The target is a TusA-related sulfurtransferase from Anaerobranca.

Target sequence: MKEHFFNCGTETSLDLKRLRKQLKEMEVNDRIVIRLEGADAQQSEGIVEELERQGFDFQPHGGHEREYYYTAIKTR

Starting nanobody, numbered sequentially along the chain: DVQLQASGGGSVQAGGSLRLSCVASQNVSSMEFIGWYRQVPGSQRERVALIVFGNINYAGSVEGRFTISRDNAKNSIYLQMNNLKPEDSAVYYCRAVVSRSYWGQGTQVTVSS

Predicted complex (target, then binder):
């Protein structure tokens, strides 16, 4: 089991492309925390789509002081 | 699993109003990604209105006419649709993202000229 971290910046298309590549390389039971800089709905839609496509269970978190992130585990 | 039951669709003339409801089987107050999408046959499902991390986002085509809201006591999300146009005709789906995406069964909205 490995733990991974990913930070989304302001370049949604590029960030999602990089996220897709990292998620593809993860093994089952690996975990990732995906951090966002803001509550951008299009960015969140993209993150959720990639997590579902690549076989992750995940949970969105609206953290304290505008810290937004997803925690996820690869299940297949 | 979360089950979502959508209702409130129907037929209305242009300029009219409808209110869509979506009742969840689990507590909506803890859901950080909820909202409404719509789909016409042959097209991709498109975003209408979302509440993501407490922030509301509307598609440009509906902003100022549609209002999304949440009623935690009733485990429901709503879409108030005012000044409806024929191009708003679609099947409307509610969505909740918890451990994955959960979708309502859809409710048809038909707006005639």

Every structure and binding effect described here is a computational prediction rather than a measurement.

The first trial pairs Leu50→Thr in the binder's CDR2 with Arg95→Gln in CDR3. Leu50 only grazes target Ala41, and Arg95 brushes the target's helical Glu45, Val48 and Glu52. With these swaps, predicted affinity falls far below that of the starting design, which remains the running best. The variant has no reliable placement on the target. Losing a positive charge near two glutamates may matter, but the swaps cannot be judged separately.

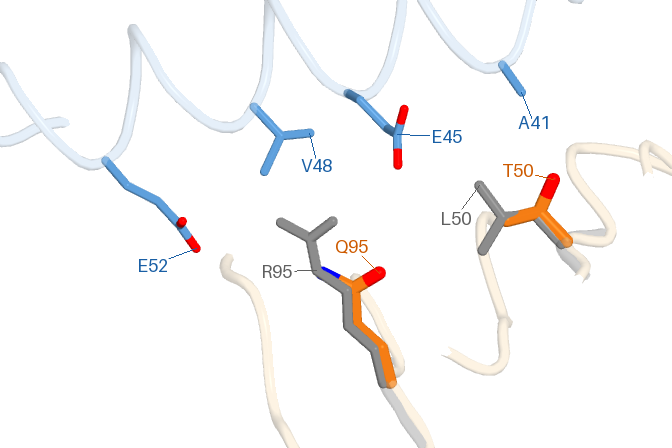
Arg95→Gln and Leu50→Thr laid onto the earlier pose, with old side chains gray, new ones orange, and target Ala41, Glu45, Val48 and Glu52 blue. Here and below, any dashes link polar atoms that lie close in one sampled model; the text follows the consensus of the predictions, so the two can differ.

Phe33→Arg changes a CDR1 ring that rests on target Ser44, Glu45 and Val48. In this binder, the swap is predicted to impair binding severely, and it is dropped. No convincing complex emerges. Despite the nearby glutamate, this patch of helix probably suits a nonpolar group of phenylalanine's shape.

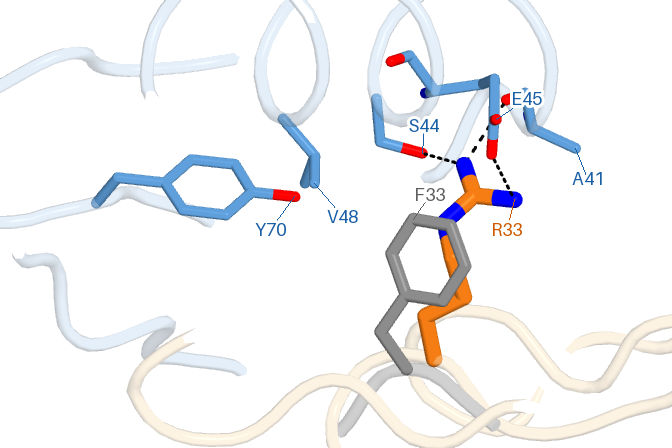
Phe33→Arg with target Ala41, Ser44, Glu45, Val48 and Tyr70.

Next, Glu32→Asp shortens a CDR1 residue lying against target Pro60, while Arg95→Leu removes the charge beside the target helix. The binder bearing both badly underperforms the running best in the prediction and is set aside. Its position on the target is uncertain. Arg95, also replaced in the first trial, is the common suspect.

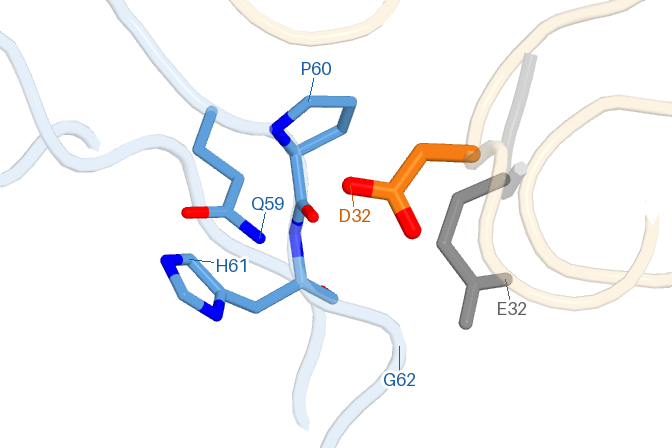
Glu32→Asp laid onto the earlier pose, with target Gln59, Pro60, His61 and Gly62.

Phe53→Leu in CDR2 comes with Ser99→Gly and Arg100→Leu in CDR3. Phe53 nestles among target Ala39, Pro60, His61, Gly62, Tyr68 and Tyr70; Ser99 hydrogen-bonds to target Phe58, backbone to backbone; Arg100 skims target Glu52, Asp57 and Phe58. Predicted affinity after these swaps is reduced, so the starting design stays. Leu53 keeps the same neighbours, Gly99 keeps the bond and Leu100 remains peripheral, while binder Phe33 gains target Pro60 and binder Val52 loses target Ala41. Leucine may fill the ring's niche less well, though this trial does not isolate it.

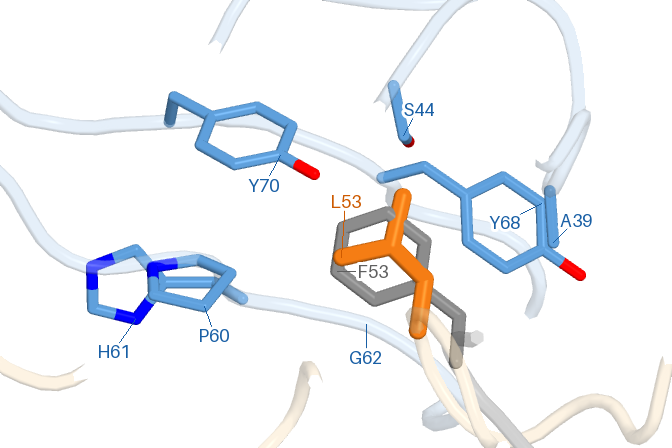
Phe53→Leu with target Ala39, Ser44, Pro60, His61, Gly62, Tyr68 and Tyr70.

Val52→Ser puts a hydroxyl where CDR2 leans on target Ala41. Modelled engagement of the target wanes, and valine stays. Ser52 still meets Ala41 and adds a hydrogen bond to target Ser44. Other contacts appear, including a salt bridge from binder Arg95 to target Glu49, while binder Asn57 leaves Ala41. The polar gains presumably do not repay the loss of nonpolar bulk.

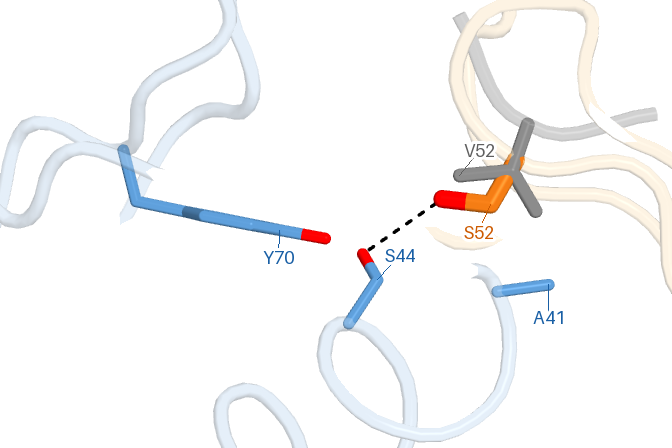
Val52→Ser with target Ala41, Ser44 and Tyr70.

Asn55→Asp alters a CDR2 contact with target Ala39, and Arg100→Lys alters the residue skimming target Glu52, Asp57 and Phe58. Against the running best, the predicted outcome is a gain, and both swaps are carried forward. Asp55 keeps Ala39 and hydrogen-bonds to the backbone of target Ala41, despite the like charge of target Asp40 nearby. Lys100 makes only glancing contact. Binder Leu50 takes over from Asn57 against Ala41, and binder Val52 reaches target Ser44. A better-seated CDR2 is a plausible cause, although either swap could contribute.

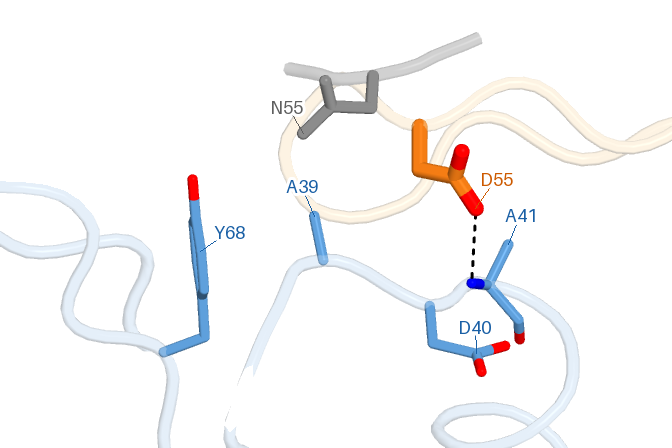
Asn55→Asp with target Ala39, Asp40, Ala41 and Tyr68.

Val52→Leu enlarges the side chain now touching target Ala41 and Ser44. With it on the binder, computed affinity increases, and this becomes the running best. Leu52 holds both contacts and extends to target Ala39. Binder Arg47 and Asn57 settle against target Ala41, and binder Phe53 reaches target Leu36. Binder Asp55 is no longer close to target Asp40, though binder Phe33 and Leu50 ease off target Glu45. Taken with the serine result, this suggests that the spot rewards a somewhat larger aliphatic group.

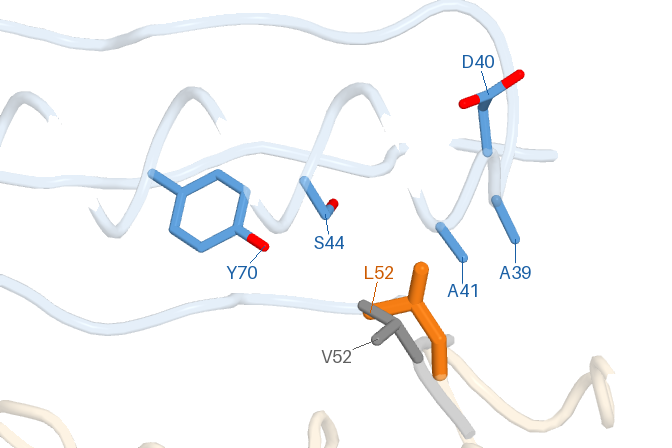
Val52→Leu with target Ala39, Asp40, Ala41, Ser44 and Tyr70.

Arg95→Leu now appears alone, replacing the arginine that lightly touches target Glu45, Val48 and Glu52. Introduced into this binder, it sharply impairs predicted binding and is discarded. No dependable bound arrangement is found. Arg95 matters more than its sparse contacts imply, perhaps by complementing the acidic helix or by supporting the binder's own loops.

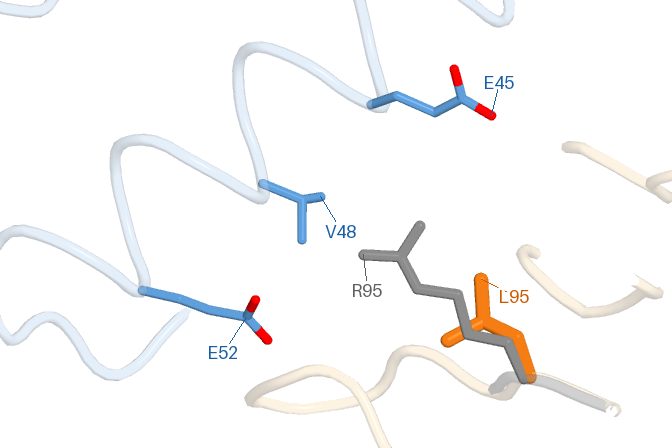
Arg95→Leu laid onto the earlier pose, with target Glu45, Val48 and Glu52.

Phe33→Leu, Phe53→Leu and Asp55→Glu arrive together. Phe33 covers target Ser44 and Val48, Phe53 occupies the niche by target Tyr68 and Tyr70, and Asp55 touches target Ala39. The binder bearing all three is predicted to fall far short of the running best, and none is kept. There is no trustworthy interface to inspect, but removing two aromatic rings at once probably costs substantial packing.

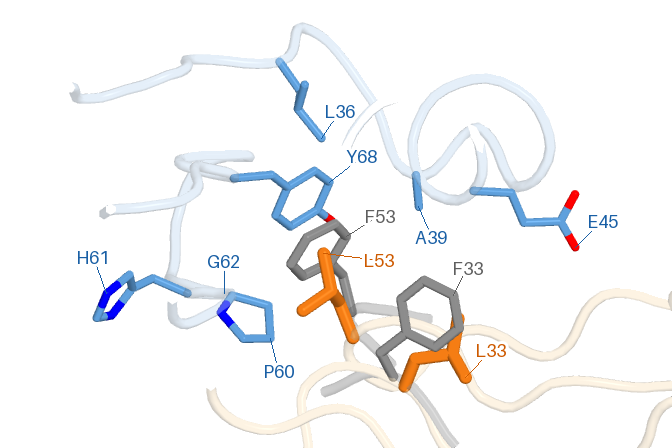
Phe53→Leu and Phe33→Leu laid onto the earlier pose, with target Leu36, Ala39, Glu45, Pro60, His61, Gly62 and Tyr68.

Glu32→Trp replaces a residue against target Pro60 and Gly62, and Val98→Thr changes a CDR3 residue grazing target Phe58, Gln59 and Pro60. Expected affinity afterwards is essentially unchanged, so the running best stands. Trp32 spreads along target Pro60 through Gly63, Thr98 stays in light contact, and binder Val97 loses Pro60. The broader coverage may simply add little on this stretch.

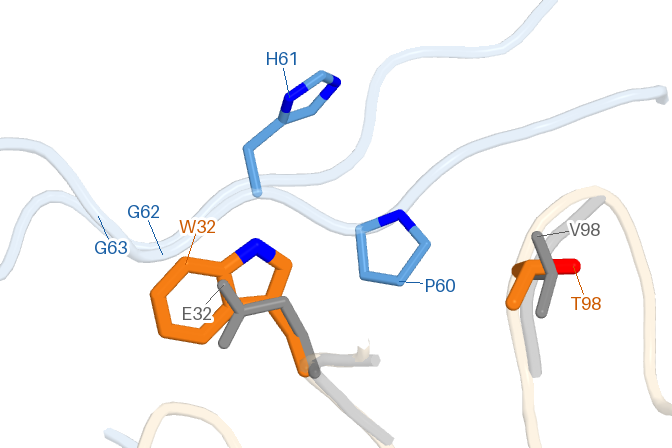
Glu32→Trp and Val98→Thr with target Pro60, His61, Gly62 and Gly63.

Glu32→Trp, at the same contact with target Pro60 and Gly62, is then paired with Ser99→Gly, at the backbone bond to target Phe58. Predicted engagement persists at about the same level, and the pair is not adopted. Trp32 again adds target His61 and Gly63, while binder Leu50 slips off target Ala41. Gly99 preserves the bond, as one would expect of an interaction that uses no side chain.

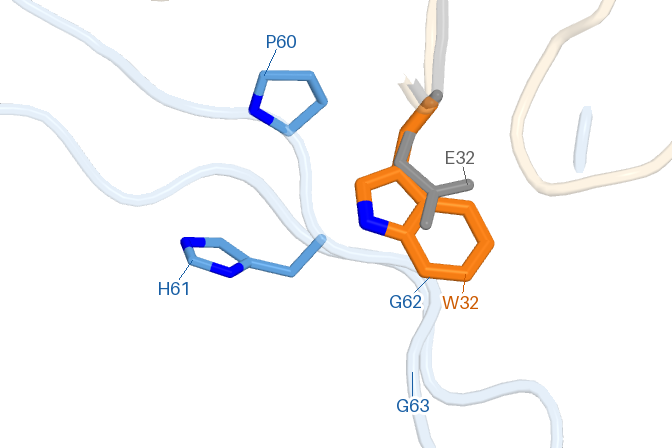
Glu32→Trp with target Pro60, His61, Gly62 and Gly63.

Ser99→Arg and Lys100→Arg change the backbone partner of target Phe58 and the lysine brushing target Glu52 and Phe58. Compared with the running best, the computed outcome is a wash, and neither is retained. Arg99 maintains the backbone bond, and Arg100 forms a salt bridge with target Asp57. That bridge may be too exposed to water to contribute much.

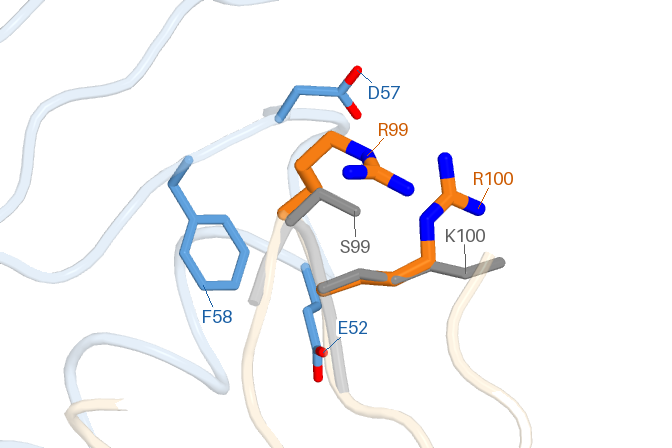
Ser99→Arg and Lys100→Arg with target Glu52, Asp57 and Phe58.

Phe33→Trp enlarges the ring on target Ser44 and Val48, while Ser99→Ile puts a branched residue opposite target Phe58. With these on the binder, predicted affinity drops steeply, leaving the running best in place. The variant cannot be placed with confidence. Since position 99 has tolerated both glycine and arginine, an oversized ring at 33 seems the likelier cause, although isoleucine is not cleared.

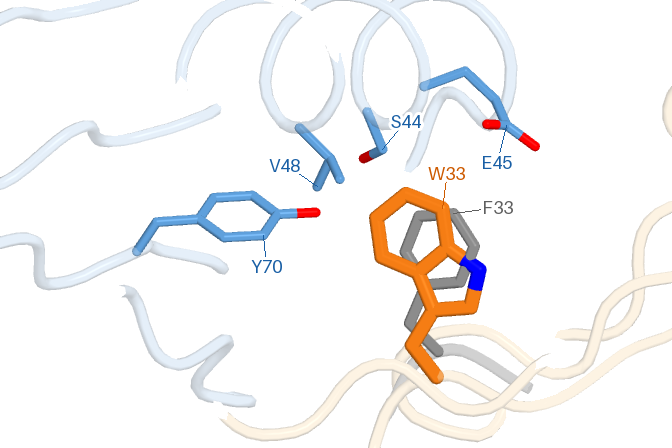
Phe33→Trp with target Ser44, Glu45, Val48 and Tyr70.

Met31→Leu alters a CDR1 residue with no consistent target contact. The swap is predicted to impair binding, so methionine stays. Leu31 has no lasting contact either, and the interface does not explain the result. An effect on loop shape is possible.

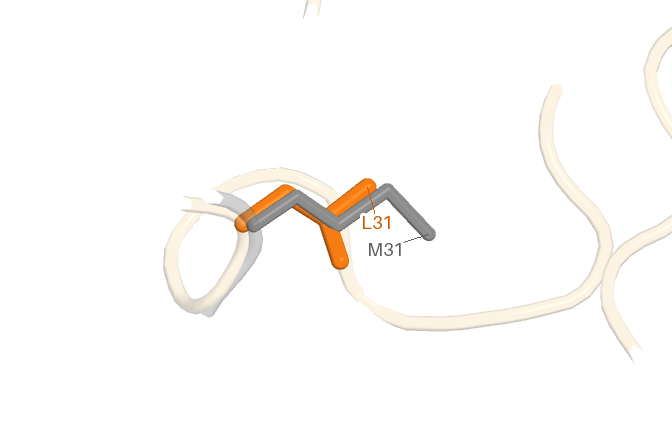
Met31→Leu, with no target residue near enough to draw.

Ile34→Val in CDR1 joins Val98→Thr and Ser99→Gly. Ile34 makes no persistent target contact, Val98 skims target Phe58 through Pro60, and Ser99 pairs with the Phe58 backbone. The binder bearing these swaps outperforms the running best in the prediction and replaces it. Thr98 now hydrogen-bonds to target Gln59, Gly99 retains the backbone bond, and Val34 stays out of steady contact. Thr98 and Gly99 each appeared alongside Trp32 without benefit, so the gain may reflect their combination, an internal adjustment from Val34, or both.

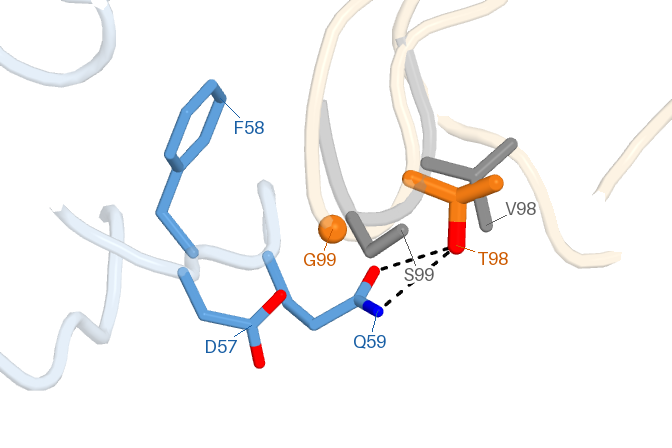
Ser99→Gly and Val98→Thr with target Asp57, Phe58 and Gln59.

Leu50→Phe, Leu52→Phe and Asn57→Leu all fall in CDR2. Leu50 grazes target Ala41 and Glu45, Leu52 sits on target Ala39, Ala41 and Ser44, and Asn57 also meets Ala41. Predicted affinity after these swaps is greatly reduced, and they are dropped. No credible complex results, possibly because two added rings crowd the start of the target helix.

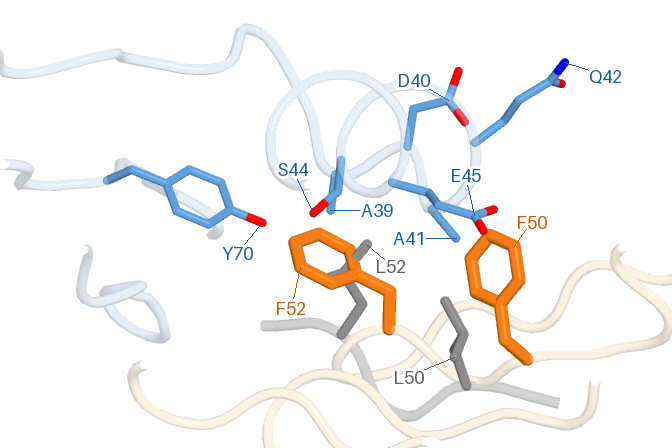
Leu52→Phe and Leu50→Phe laid onto the earlier pose, with target Ala39, Asp40, Ala41, Gln42, Ser44, Glu45 and Tyr70.

Glu32→Trp is tried alone, with the glutamate now lying along target Pro60, His61 and Gly62. Modelled engagement holds about steady, and glutamate remains. Trp32 touches the same residues, which suggests that neither the negative charge nor the large ring is decisive here.

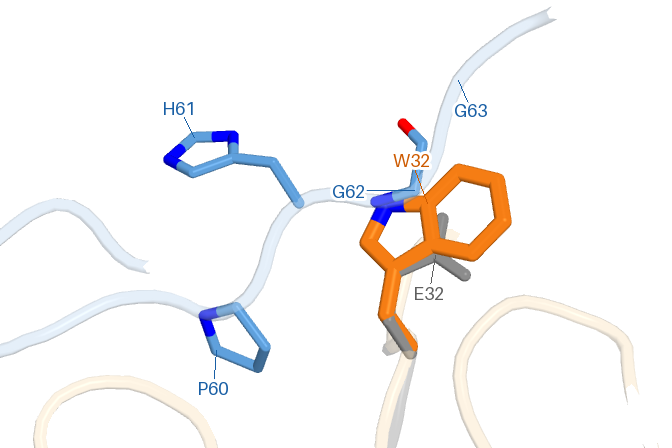
Glu32→Trp with target Pro60, His61, Gly62 and Gly63.

The best design overall carries Ile34→Val, Val52→Leu, Asn55→Asp, Val98→Thr, Ser99→Gly and Arg100→Lys. It is predicted to bind far better than the starting nanobody, with a confidently modelled interface.

Final sequence: DVQLQASGGGSVQAGGSLRLSCVASQNVSSMEFVGWYRQVPGSQRERVALILFGDINYAGSVEGRFTISRDNAKNSIYLQMNNLKPEDSAVYYCRAVTGKSYWGQGTQVTVSS

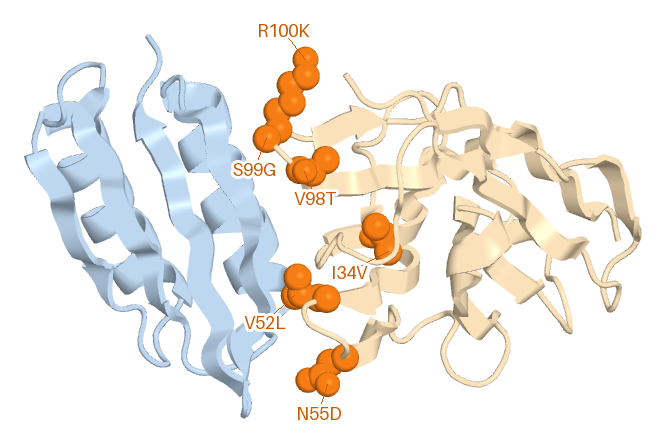
The whole final complex, with the target pale blue, the binder pale orange and the side chains that differ from the start as orange spheres.

The predictions favor a binder that grips both the target's helix and its neighbouring strands. Against the helix, they favor fitted nonpolar side chains: binder Phe33 on target Ser44 and Val48, and binder Leu52, in preference to valine or serine, around target Ala41. Binder Phe53 supplies an aromatic ring for the niche between target Pro60, Tyr68 and Tyr70, with binder Asp55 alongside on target Ala39. The helix's acidic residues take polar or positive partners: framework Tyr37 and Arg47 for target Glu45, binder Ser101 for target Glu52, and binder Arg95 close to both.

Along the target strand, the favored arrangement has binder Val97 against target Val48, Phe58 and Pro60, binder Thr98 bonded to target Gln59, and the backbone of binder Gly99 paired with Phe58. Extra bulk at binder position 32 and a salt bridge from position 100 bring no evident predicted benefit. The swaps to avoid are those that remove the binder's Arg95 or Phe33, or put leucine in place of Met31. On the weaker evidence of combined swaps, the predictions also argue against trimming Phe53 or crowding positions 50 and 52 with aromatic rings.